The target is the Streptococcus DNA repair protein RecO.

Target sequence: MQKTLELMEQGLDYEVLTNIFEIQILSRFGVSLNFHECRFCHRVGLPFDFSFTYSGVLCPEHYDKDERRSHLEPNIPYLLDQFQAVQFSELETISLKSELKKQLRKVIDQIYEEYVGIHLKSKKFIDSLGDWGEILKNKESK

Starting antibody Fv, with VH and VL each numbered sequentially: VH: EVQLQESGPSLVKPSQTLSLTCSVTGDSVTRNYWSWIRKFPGNKLEYMGYIDGGGSTNYHPSLKSRISITRDTSKNQYYLQLNSVTTEDTATYYCASISTYVWGAGTTVTVSS VL: DIVLTQSPATLSVTPGDSVSLSCRASQSIFQLLHWYQQKSHESPRLLIKYASSRASGIPSRFSGSGSGTDFTLSINSVETEDFGMYFCQQFLDNTITFGGGTKLEIK

Structure prediction before any mutation:
């Protein structure tokens, strides 16, 4: 929390920091997603796609396990894996293209709707975050 | 084992369209992600874009106005078209699989009058 | 675009030496970085994926490290077959970029 505020004051991309935070707090809602290794074969470092059905990523050999997989661009699942793992104290300047941020916003919103049952930026969600919720309300009002 | 091979002309005149073919064996162009990359004289690599297994494309913004990547699923091939070429488009062109990190052998294209 | 700066541009070594090649990104790319080798008259070959994961069939003398903006490819005990060009590549966004390369050559 404190480190995230310091990064925002340094002019880092607020949307990216929010997305990292949203991914990292999923565990507080009882949600555990695996973005790091294929759900079926456990291999890493492959072009993954995300499966809501299996709560994790599929490698190319296992795409056929979920006909309704997300069809994400190849860098999105790896960004989510990085967001899940990163420590805020180690973050440096981050900037993403607006089209990529749109895709991240869409998939993270879907994760919350499917697994948590809420819309992000709703008053209920922001209120559930305590001190972080107050920071987000202040940023949105500006 | 995935193999990719580029083919097409080695010489193209300025203002014409450069057209290249990538022939794929060992995988289907209806799966995964298929890209074009070029290496300029002086060893600078430039990523150009890709086509996915569903036929959707993504292009580098600097090329977006003149690039087209397409495929023919019956021939298991995908294609590069680069319109309005100049001598600055002289390069070795590679097709590459994002999914397996395998590159073709490359084909050198010179743009010259 | 994300600029990747590789250094040194050329590294002259004797077989058996251990070396480190640097790649620096203009912004954080987390660990979304690959290393490639390209020998004369060959296509590029993937060495390291995701900053530190050795690709299949790559000898253990190759290793990668780093996160954020600073990345290193290390070669312990360079062999004669290792001479050639080395490129880093980022894929944080769909505007993929490459470093300018490091030429590893015999002293």
């Amino acid at each position: 929390m404190q480190k995230t505020l310091e990064l925002m004051e340094q002019g880092l991309d607020y949307e990216v920091l929010t997305n990292i935070f949203e991914i990292q707090i999923l565990s507080r809602f009882g949600v555990s997603l695996n973005f790091h290794e294929c759900r079926f074969c456990h291999r890493v470092g492959l072009p993954f796609d995300f499966s809501f059905t299996y709560s994790g990523v599929l490698c190319p050999e296992h795409y056929d396990k979920d006909e309704r997989r997300s069809h994400l661009e190849p860098n999105i699942p790896y960004l989510l894996d990085q967001f899940q793992a990163v420590q805020f104290s180690e973050l440096e300047t981050i900037s993403l293209k607006s089209e990529l941020k749109k895709q991240l916003r869409k998939v993270i919103d879907q994760i919350y709707e499917e697994y948590v049952g809420i819309h992000l930026k709703s008053k209920k969600f922001i209120d559930s975050l305590g001190d972080w919720g107050e920071i987000l309300k202040n940023k949105e009002s500006k | 084992e995935v193999q990719l091979q580029e083919s097409g002309p080695s010489l193209v005149k300025p203002s014409q369209t450069l057209s290249l073919t990538c022939s794929v064996t060992g995988d289907s162009v209806t799966r995964n992600y298929w890209s074009w990359i070029r290496k300029f004289p002086g060893n600078k690599l430039e990523y150009m874009g890709y086509i996915d297994g569903g036929g959707s494309t993504n292009y580098h913004p600097s090329l977006k106005s003149r690039i087209s990547i397409t495929r023919d699923t019956s021939k298991n091939q995908y294609y590069l078209q680069l319109n309005s070429v100049t001598t600055e488009d002289t390069a070795t062109y590679y097709c590459a699989s994002i999914s397996t990190y395998v590159w073709g052998a490359g084909t050198t294209v010179t743009v010259s009058s | 675009d994300i600029v990747l700066t590789q250094s040194p541009a050329t590294l002259s070594v004797t077989p058996g030496d251990s070396v480190s090649l640097s790649c620096r990104a203009s912004q954080s790319i987390f660990q979304l970085l690959h290393w490639y080798q390209q020998k004369s008259h060959e296509s590029p070959r993937l060495l390291i994926k995701y900053a530190s994961s050795r690709a299949s069939g790559i000898p253990s003398r190759f290793s990668g490290s780093g996160s954020g903006t600073d990345f290193t490819l290390s070669i312990n005990s360079v062999e004669t077959e290792d001479f050639g060009m080395y490129f880093c590549q980022q894929f944080l966004d769909n505007t993929i970029t490459f470093g300018g390369g490091t030429k590893l050559e015999i002293k």

All structures and binding outcomes here come from computation, and none from experiment.

## Round 1

Problem: VL Ile96, in CDR-L3, makes no steady contact with RecO. What does VL Ile96→Lys do?

Solution: The variant is predicted to bind better and becomes the template, the design on which further swaps are made. The lysine forms a salt bridge with RecO Glu73. That charge pairing probably explains the gain, although the pose also shifts and other contacts change.

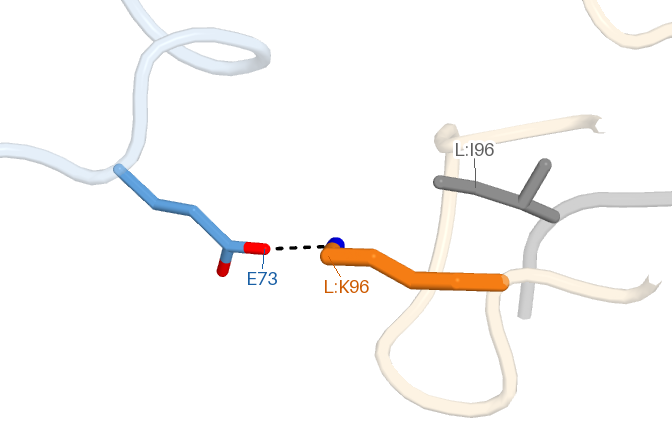
VL Ile96→Lys beside RecO Glu73, with the old side chain gray, the new one orange and target residues blue. These views use one predicted model apiece and draw its polar contacts as dashes; the description keeps to bonds found in a majority of the models.

## Round 2

Problem: VH Arg31 grazes RecO Asp64, while VL Leu92 packs against RecO Leu79, Leu96 and Leu100. How do VH Arg31→Leu and VL Leu92→Phe fare together?

Solution: The modelled interaction gets weaker, so the template stays. VH Leu31 rests against Asp64, and VL Phe92 loses Leu79. The ring may fit the leucine cluster poorly, but either swap could be responsible.

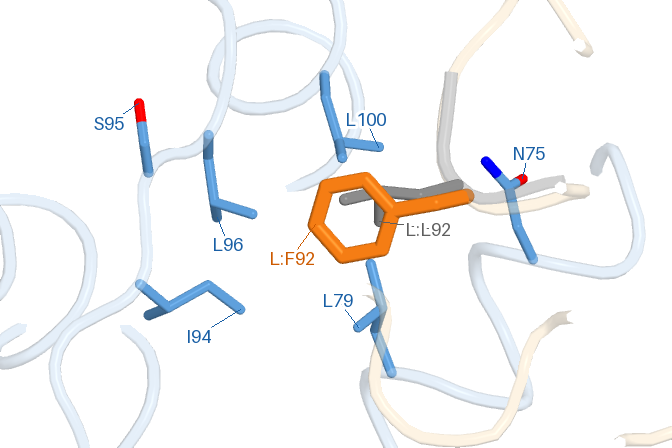
VL Leu92→Phe among RecO Asn75, Leu79, Leu96 and Leu100.

## Round 3

Problem: VL Phe30 lies against RecO Tyr78 and Leu79, and VL Asn94 hydrogen-bonds to RecO Glu99. What follows from VL Phe30→Leu with VL Asn94→Asp?

Solution: Predicted binding is about the same, and neither swap is kept. The leucine touches RecO Tyr78 and Ile94, while the aspartate pairs with RecO Lys97. Each seems to trade one contact for a comparable one.

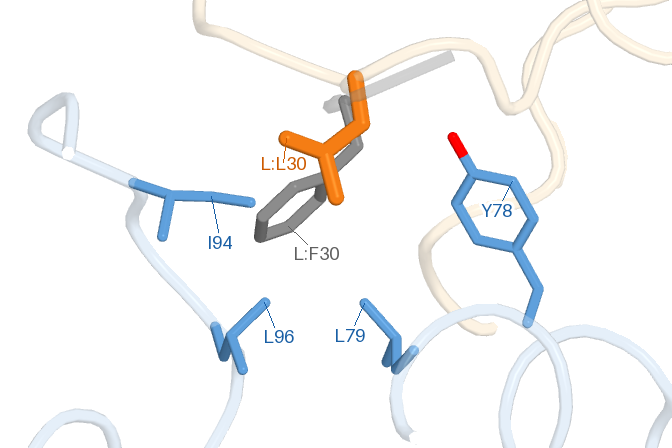
VL Phe30→Leu near RecO Tyr78, Leu79 and Ile94.

## Round 4

Problem: VL Phe30→Trp enlarges the ring that meets RecO Tyr78 and Leu79. Does size matter here?

Solution: The swap is predicted to be harmless but no improvement, leaving the template unchanged. Tryptophan keeps Leu79, loses Tyr78 and reaches RecO Gln82, Phe83, Ile94 and Leu96. A wider footprint need not mean tighter predicted binding.

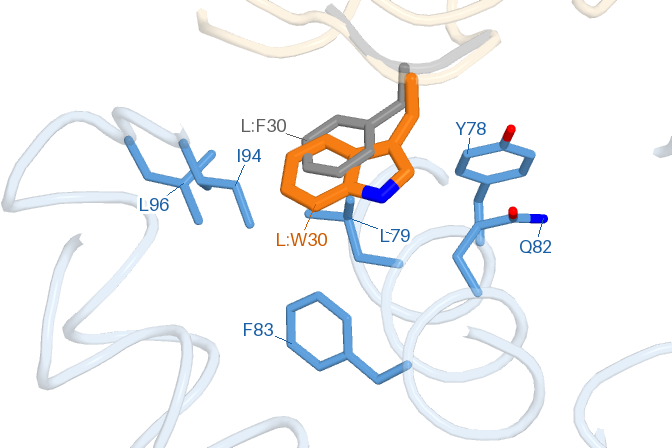
VL Phe30→Trp with RecO Tyr78, Leu79, Gln82, Phe83, Ile94 and Leu96.

## Round 5

Problem: VH Arg31, in CDR-H1, only brushes RecO Asp64. What happens with VH Arg31→Ser?

Solution: The modelled interaction hardly changes, and the template keeps arginine. Serine lightly touches RecO Arg69. The long, charged side chain appears dispensable in this template.

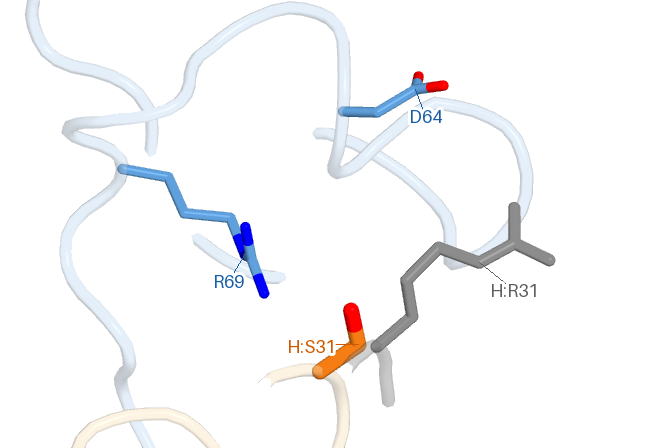
VH Arg31→Ser near RecO Asp64 and Arg69.

## Round 6

Problem: VH Ile98 has no consistent target contact, and VL Lys49 hydrogen-bonds to the backbone of RecO Gly45. What comes of VH Ile98→Asn plus VL Lys49→Arg?

Solution: The pair is predicted to be neutral and is set aside. The asparagine just reaches RecO Glu73. Arginine preserves the Gly45 bond, suggesting that either basic side chain can serve as donor.

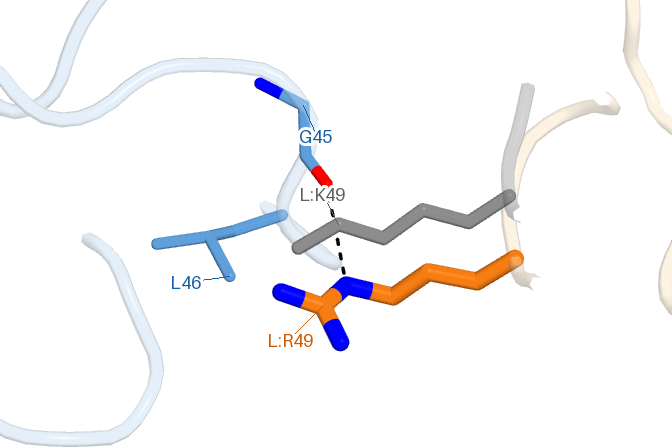
VL Lys49→Arg beside RecO Gly45 and Leu46.

## Round 7

Problem: In CDR-L1, VL Ser28 skims RecO Thr93, and VL Leu32 sits against RecO Asn75 and Tyr78. What do VL Ser28→Lys and VL Leu32→Arg do?

Solution: They are predicted to destabilize the complex greatly and are dropped. No reliable pose emerges. Crowding a charge into the leucine's packed site is a plausible cause, though this round cannot separate the swaps.

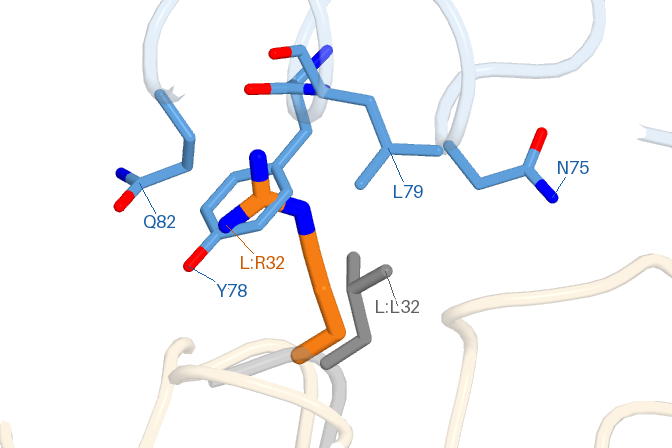
VL Leu32→Arg overlaid on the template's pose, with RecO Asn75 and Tyr78.

## Round 8

Problem: VL Leu92 contacts RecO Leu79, Leu96 and Leu100, and its backbone bonds to RecO Asn75. How does VL Leu92→Asp fare?

Solution: This variant is predicted to bind far more weakly, so leucine stays. Its pose is uncertain, but a carboxylate among leucines would probably shed water without finding a compensating partner.

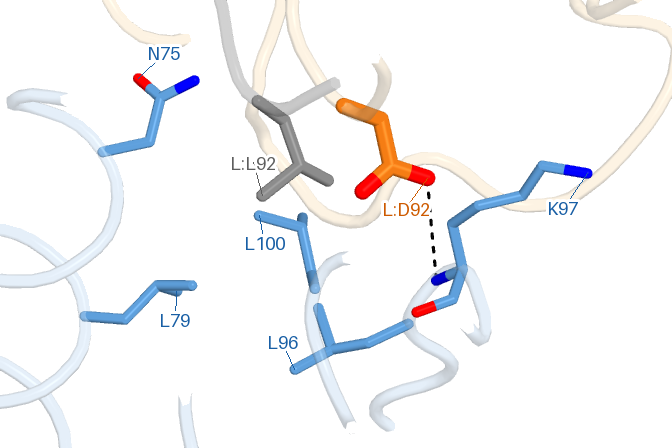
VL Leu92→Asp among RecO Asn75, Leu79, Leu96 and Leu100.

## Round 9

Problem: VL Asp93 lies against RecO Lys97 and forms a salt bridge with it. What is the effect of VL Asp93→Tyr?

Solution: The modelled interaction gets much weaker, and the swap is discarded. The antibody cannot be placed with confidence. Tyrosine cannot supply the negative charge that Lys97 seems to favor, and its bulk may add strain.

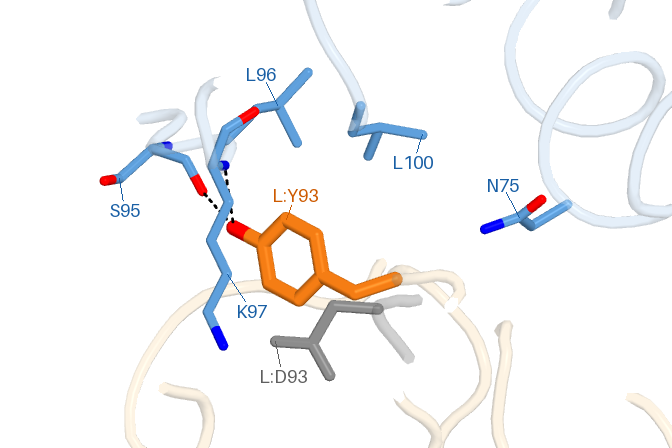
VL Asp93→Tyr near RecO Ser95, Leu96 and Lys97.

## Round 10

Problem: VH Asp52, in CDR-H2, makes only glancing contact with RecO His71. What does VH Asp52→His change?

Solution: It is predicted to be very harmful, and aspartate remains. There is no dependable pose, and the faint original contact does not explain so large a loss. Aspartate's charge or its influence on loop shape might matter.

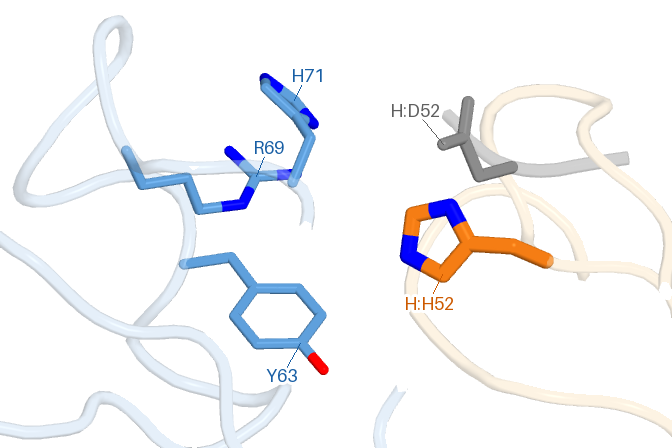
VH Asp52→His with RecO Tyr63, Arg69 and His71.

## Round 11

Problem: VL Asn94 hydrogen-bonds to RecO Glu99, and VL Thr95 grazes RecO Lys97. What about VL Asn94→Arg with VL Thr95→Val?

Solution: The design is predicted to bind far worse, so the template stands. With no trustworthy pose, the cause is unclear. Arginine might repel Lys97, which aspartate at this position paired with in round 3, or valine might disturb the loop.

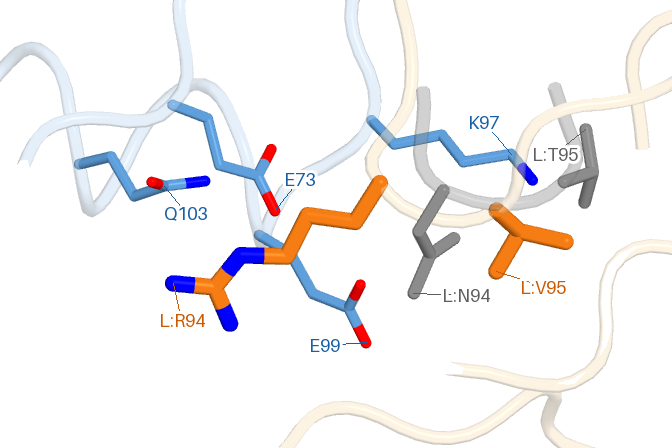
VL Asn94→Arg and VL Thr95→Val near RecO Lys97 and Glu99.

## Round 12

Problem: VL Leu32 packs against RecO Asn75 and Tyr78. What does VL Leu32→Arg do alone?

Solution: It is predicted to destabilize the complex severely and is not kept. Again the pose is unresolved. This swap is enough to account for round 7, probably because a long, charged side chain fits badly against this face of the RecO helix.

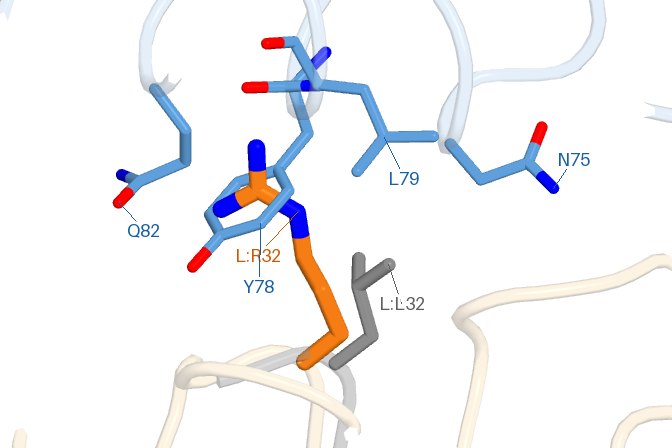
VL Leu32→Arg overlaid on the template's pose, with RecO Asn75, Tyr78, Leu79 and Gln82.

## Round 13

Problem: VH Gly54 scarcely reaches RecO His71, and the backbone of VL Gln31 hydrogen-bonds to RecO Tyr78. How do VH Gly54→Ile and VL Gln31→Lys fare?

Solution: The variant is predicted to bind much more tightly, and both swaps enter the template. Isoleucine packs against His71, while lysine retains the backbone bond. Added nonpolar surface where glycine had no side chain is a plausible explanation, but neither swap is tested alone.

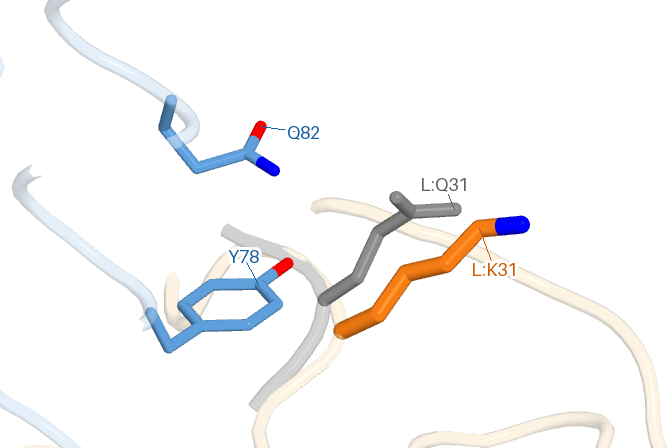
VL Gln31→Lys beside RecO Tyr78 and Gln82.

## Round 14

Problem: In this template, VL Phe91 brushes RecO Asn75, and VL Asn94 only skims RecO Glu99. What results from VL Phe91→Trp with VL Asn94→Ser?

Solution: The modelled interaction gets far weaker, and both are dropped. Tryptophan presses against RecO Pro74, Asn75 and Tyr78, serine has no steady contact, and VL Phe30 loses Tyr78. The larger ring may displace useful packing, though serine could share the blame.

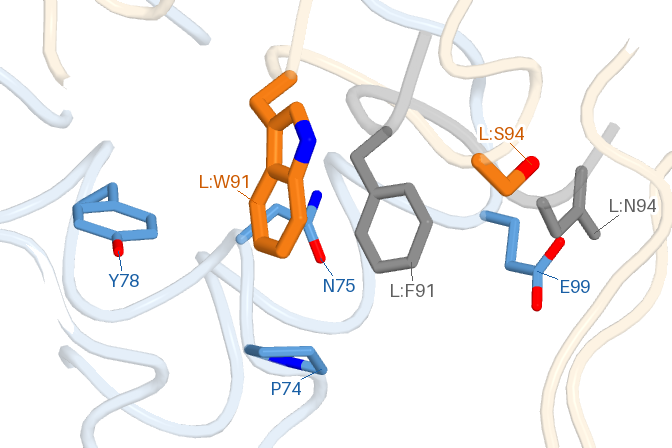
VL Phe91→Trp and VL Asn94→Ser with RecO Pro74, Asn75, Tyr78 and Glu99.

## Round 15

Problem: VH Tyr33 touches RecO Tyr63, Leu72, Glu73 and Pro74, and hydrogen-bonds to the Leu72 backbone. What does VH Tyr33→Ile do?

Solution: The swap is predicted to be helpful and joins the template. Isoleucine keeps only Glu73, but VH Ile98 now meets RecO Pro74, VH Tyr101 meets RecO Pro47, and the VL Phe91 backbone bonds to RecO Asn75. A smaller side chain may let neighboring loops settle closer.

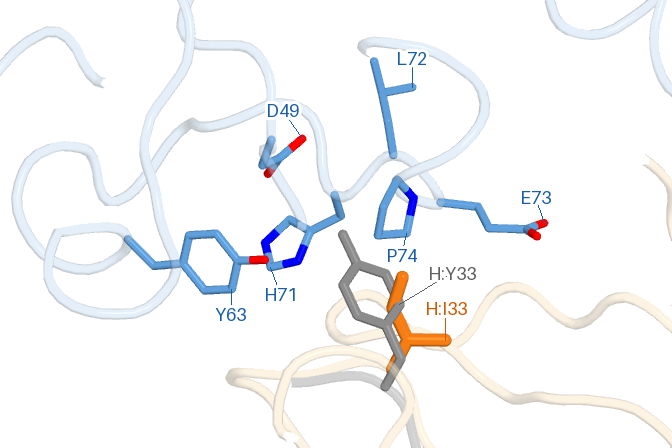
VH Tyr33→Ile among RecO Tyr63, Leu72, Glu73 and Pro74.

## Round 16

Problem: VL Leu32 contacts RecO Asn75 and Tyr78. VL Tyr50 lies against RecO Gly45, Leu46 and Tyr78, hydrogen-bonding to the Leu46 backbone. What follows from VL Leu32→Val and VL Tyr50→Met?

Solution: Together they are predicted to bind much worse, so the template holds. The pose shifts, and both new residues pack only against Tyr78. Valine's shorter reach and methionine's lack of a ring and hydroxyl could each contribute.

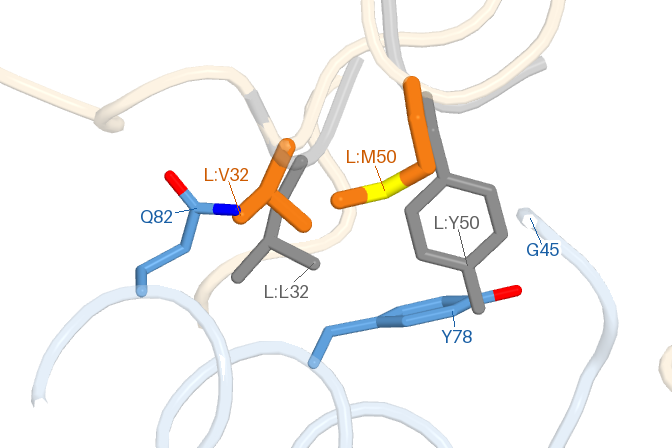
VL Leu32→Val and VL Tyr50→Met with RecO Gly45, Tyr78 and Gln82, the old binder overlaid on the new pose.

## Round 17

Problem: VL Phe30 rests on RecO Tyr78, Leu79 and Ile94, while VL Tyr50 spans RecO Gly45, Leu46 and Tyr78. How do VL Phe30→Tyr and VL Tyr50→Asn fare?

Solution: The pair is predicted to be highly harmful and is rejected. No convincing pose is found. Asparagine may be too short to replace the ring, or the new tyrosine's hydroxyl may sit poorly among nonpolar residues.

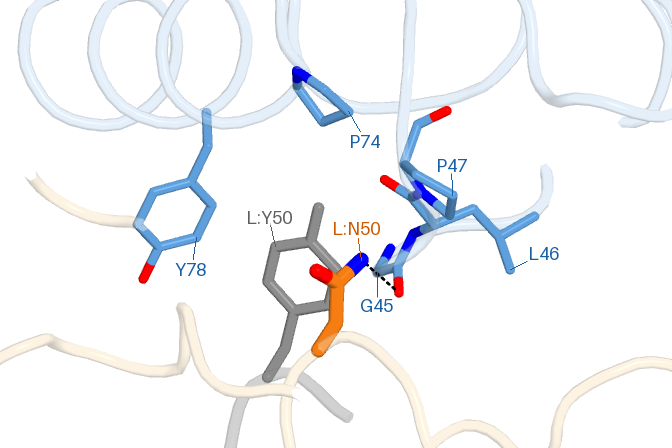
VL Tyr50→Asn near RecO Gly45, Leu46, Pro47 and Tyr78.

## What the predictions favor

The best design is the template from round 15, carrying VH Tyr33→Ile, VH Gly54→Ile, VL Gln31→Lys and VL Ile96→Lys. It is predicted to bind far better than the start, with a confidently modelled interface.

Final sequence: VH: EVQLQESGPSLVKPSQTLSLTCSVTGDSVTRNIWSWIRKFPGNKLEYMGYIDGIGSTNYHPSLKSRISITRDTSKNQYYLQLNSVTTEDTATYYCASISTYVWGAGTTVTVSS VL: DIVLTQSPATLSVTPGDSVSLSCRASQSIFKLLHWYQQKSHESPRLLIKYASSRASGIPSRFSGSGSGTDFTLSINSVETEDFGMYFCQQFLDNTKTFGGGTKLEIK

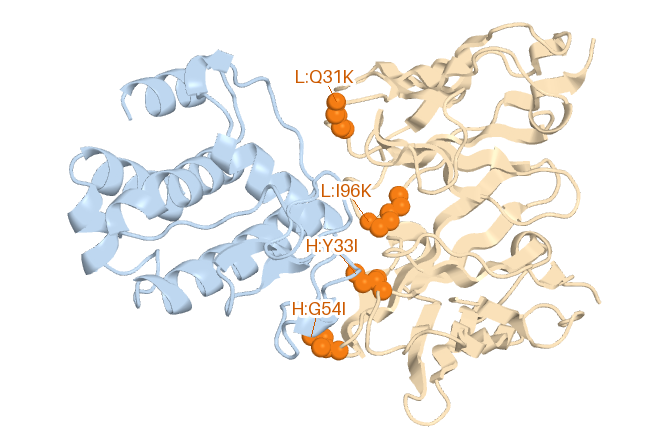
The final complex, with RecO pale blue, the antibody pale orange and side chains that differ from the start as orange spheres.

The predictions favor nonpolar and aromatic VL side chains around RecO Tyr78 and the nearby leucines. That means leucine at VL 32 and 92, a hydrophobic residue at VL 30, where size is flexible, and probably tyrosine at VL 50. They also favor complementary charges beside this patch, with VL Lys96 facing RecO Glu73 and VL Asp93 facing RecO Lys97.

On VH, they prefer isoleucine to tyrosine at 33 and aspartate to histidine at 52. VH Ile54, against RecO His71, is favored in combination with VL Lys31.

They argue against arginine at VL 32, aspartate at VL 92 and tyrosine at VL 93. Paired swaps also cast doubt, less firmly, on extra bulk at VL 91 and 92 and on arginine at VL 94. How a side chain fits with its neighbors appears to matter more than how much of RecO it touches.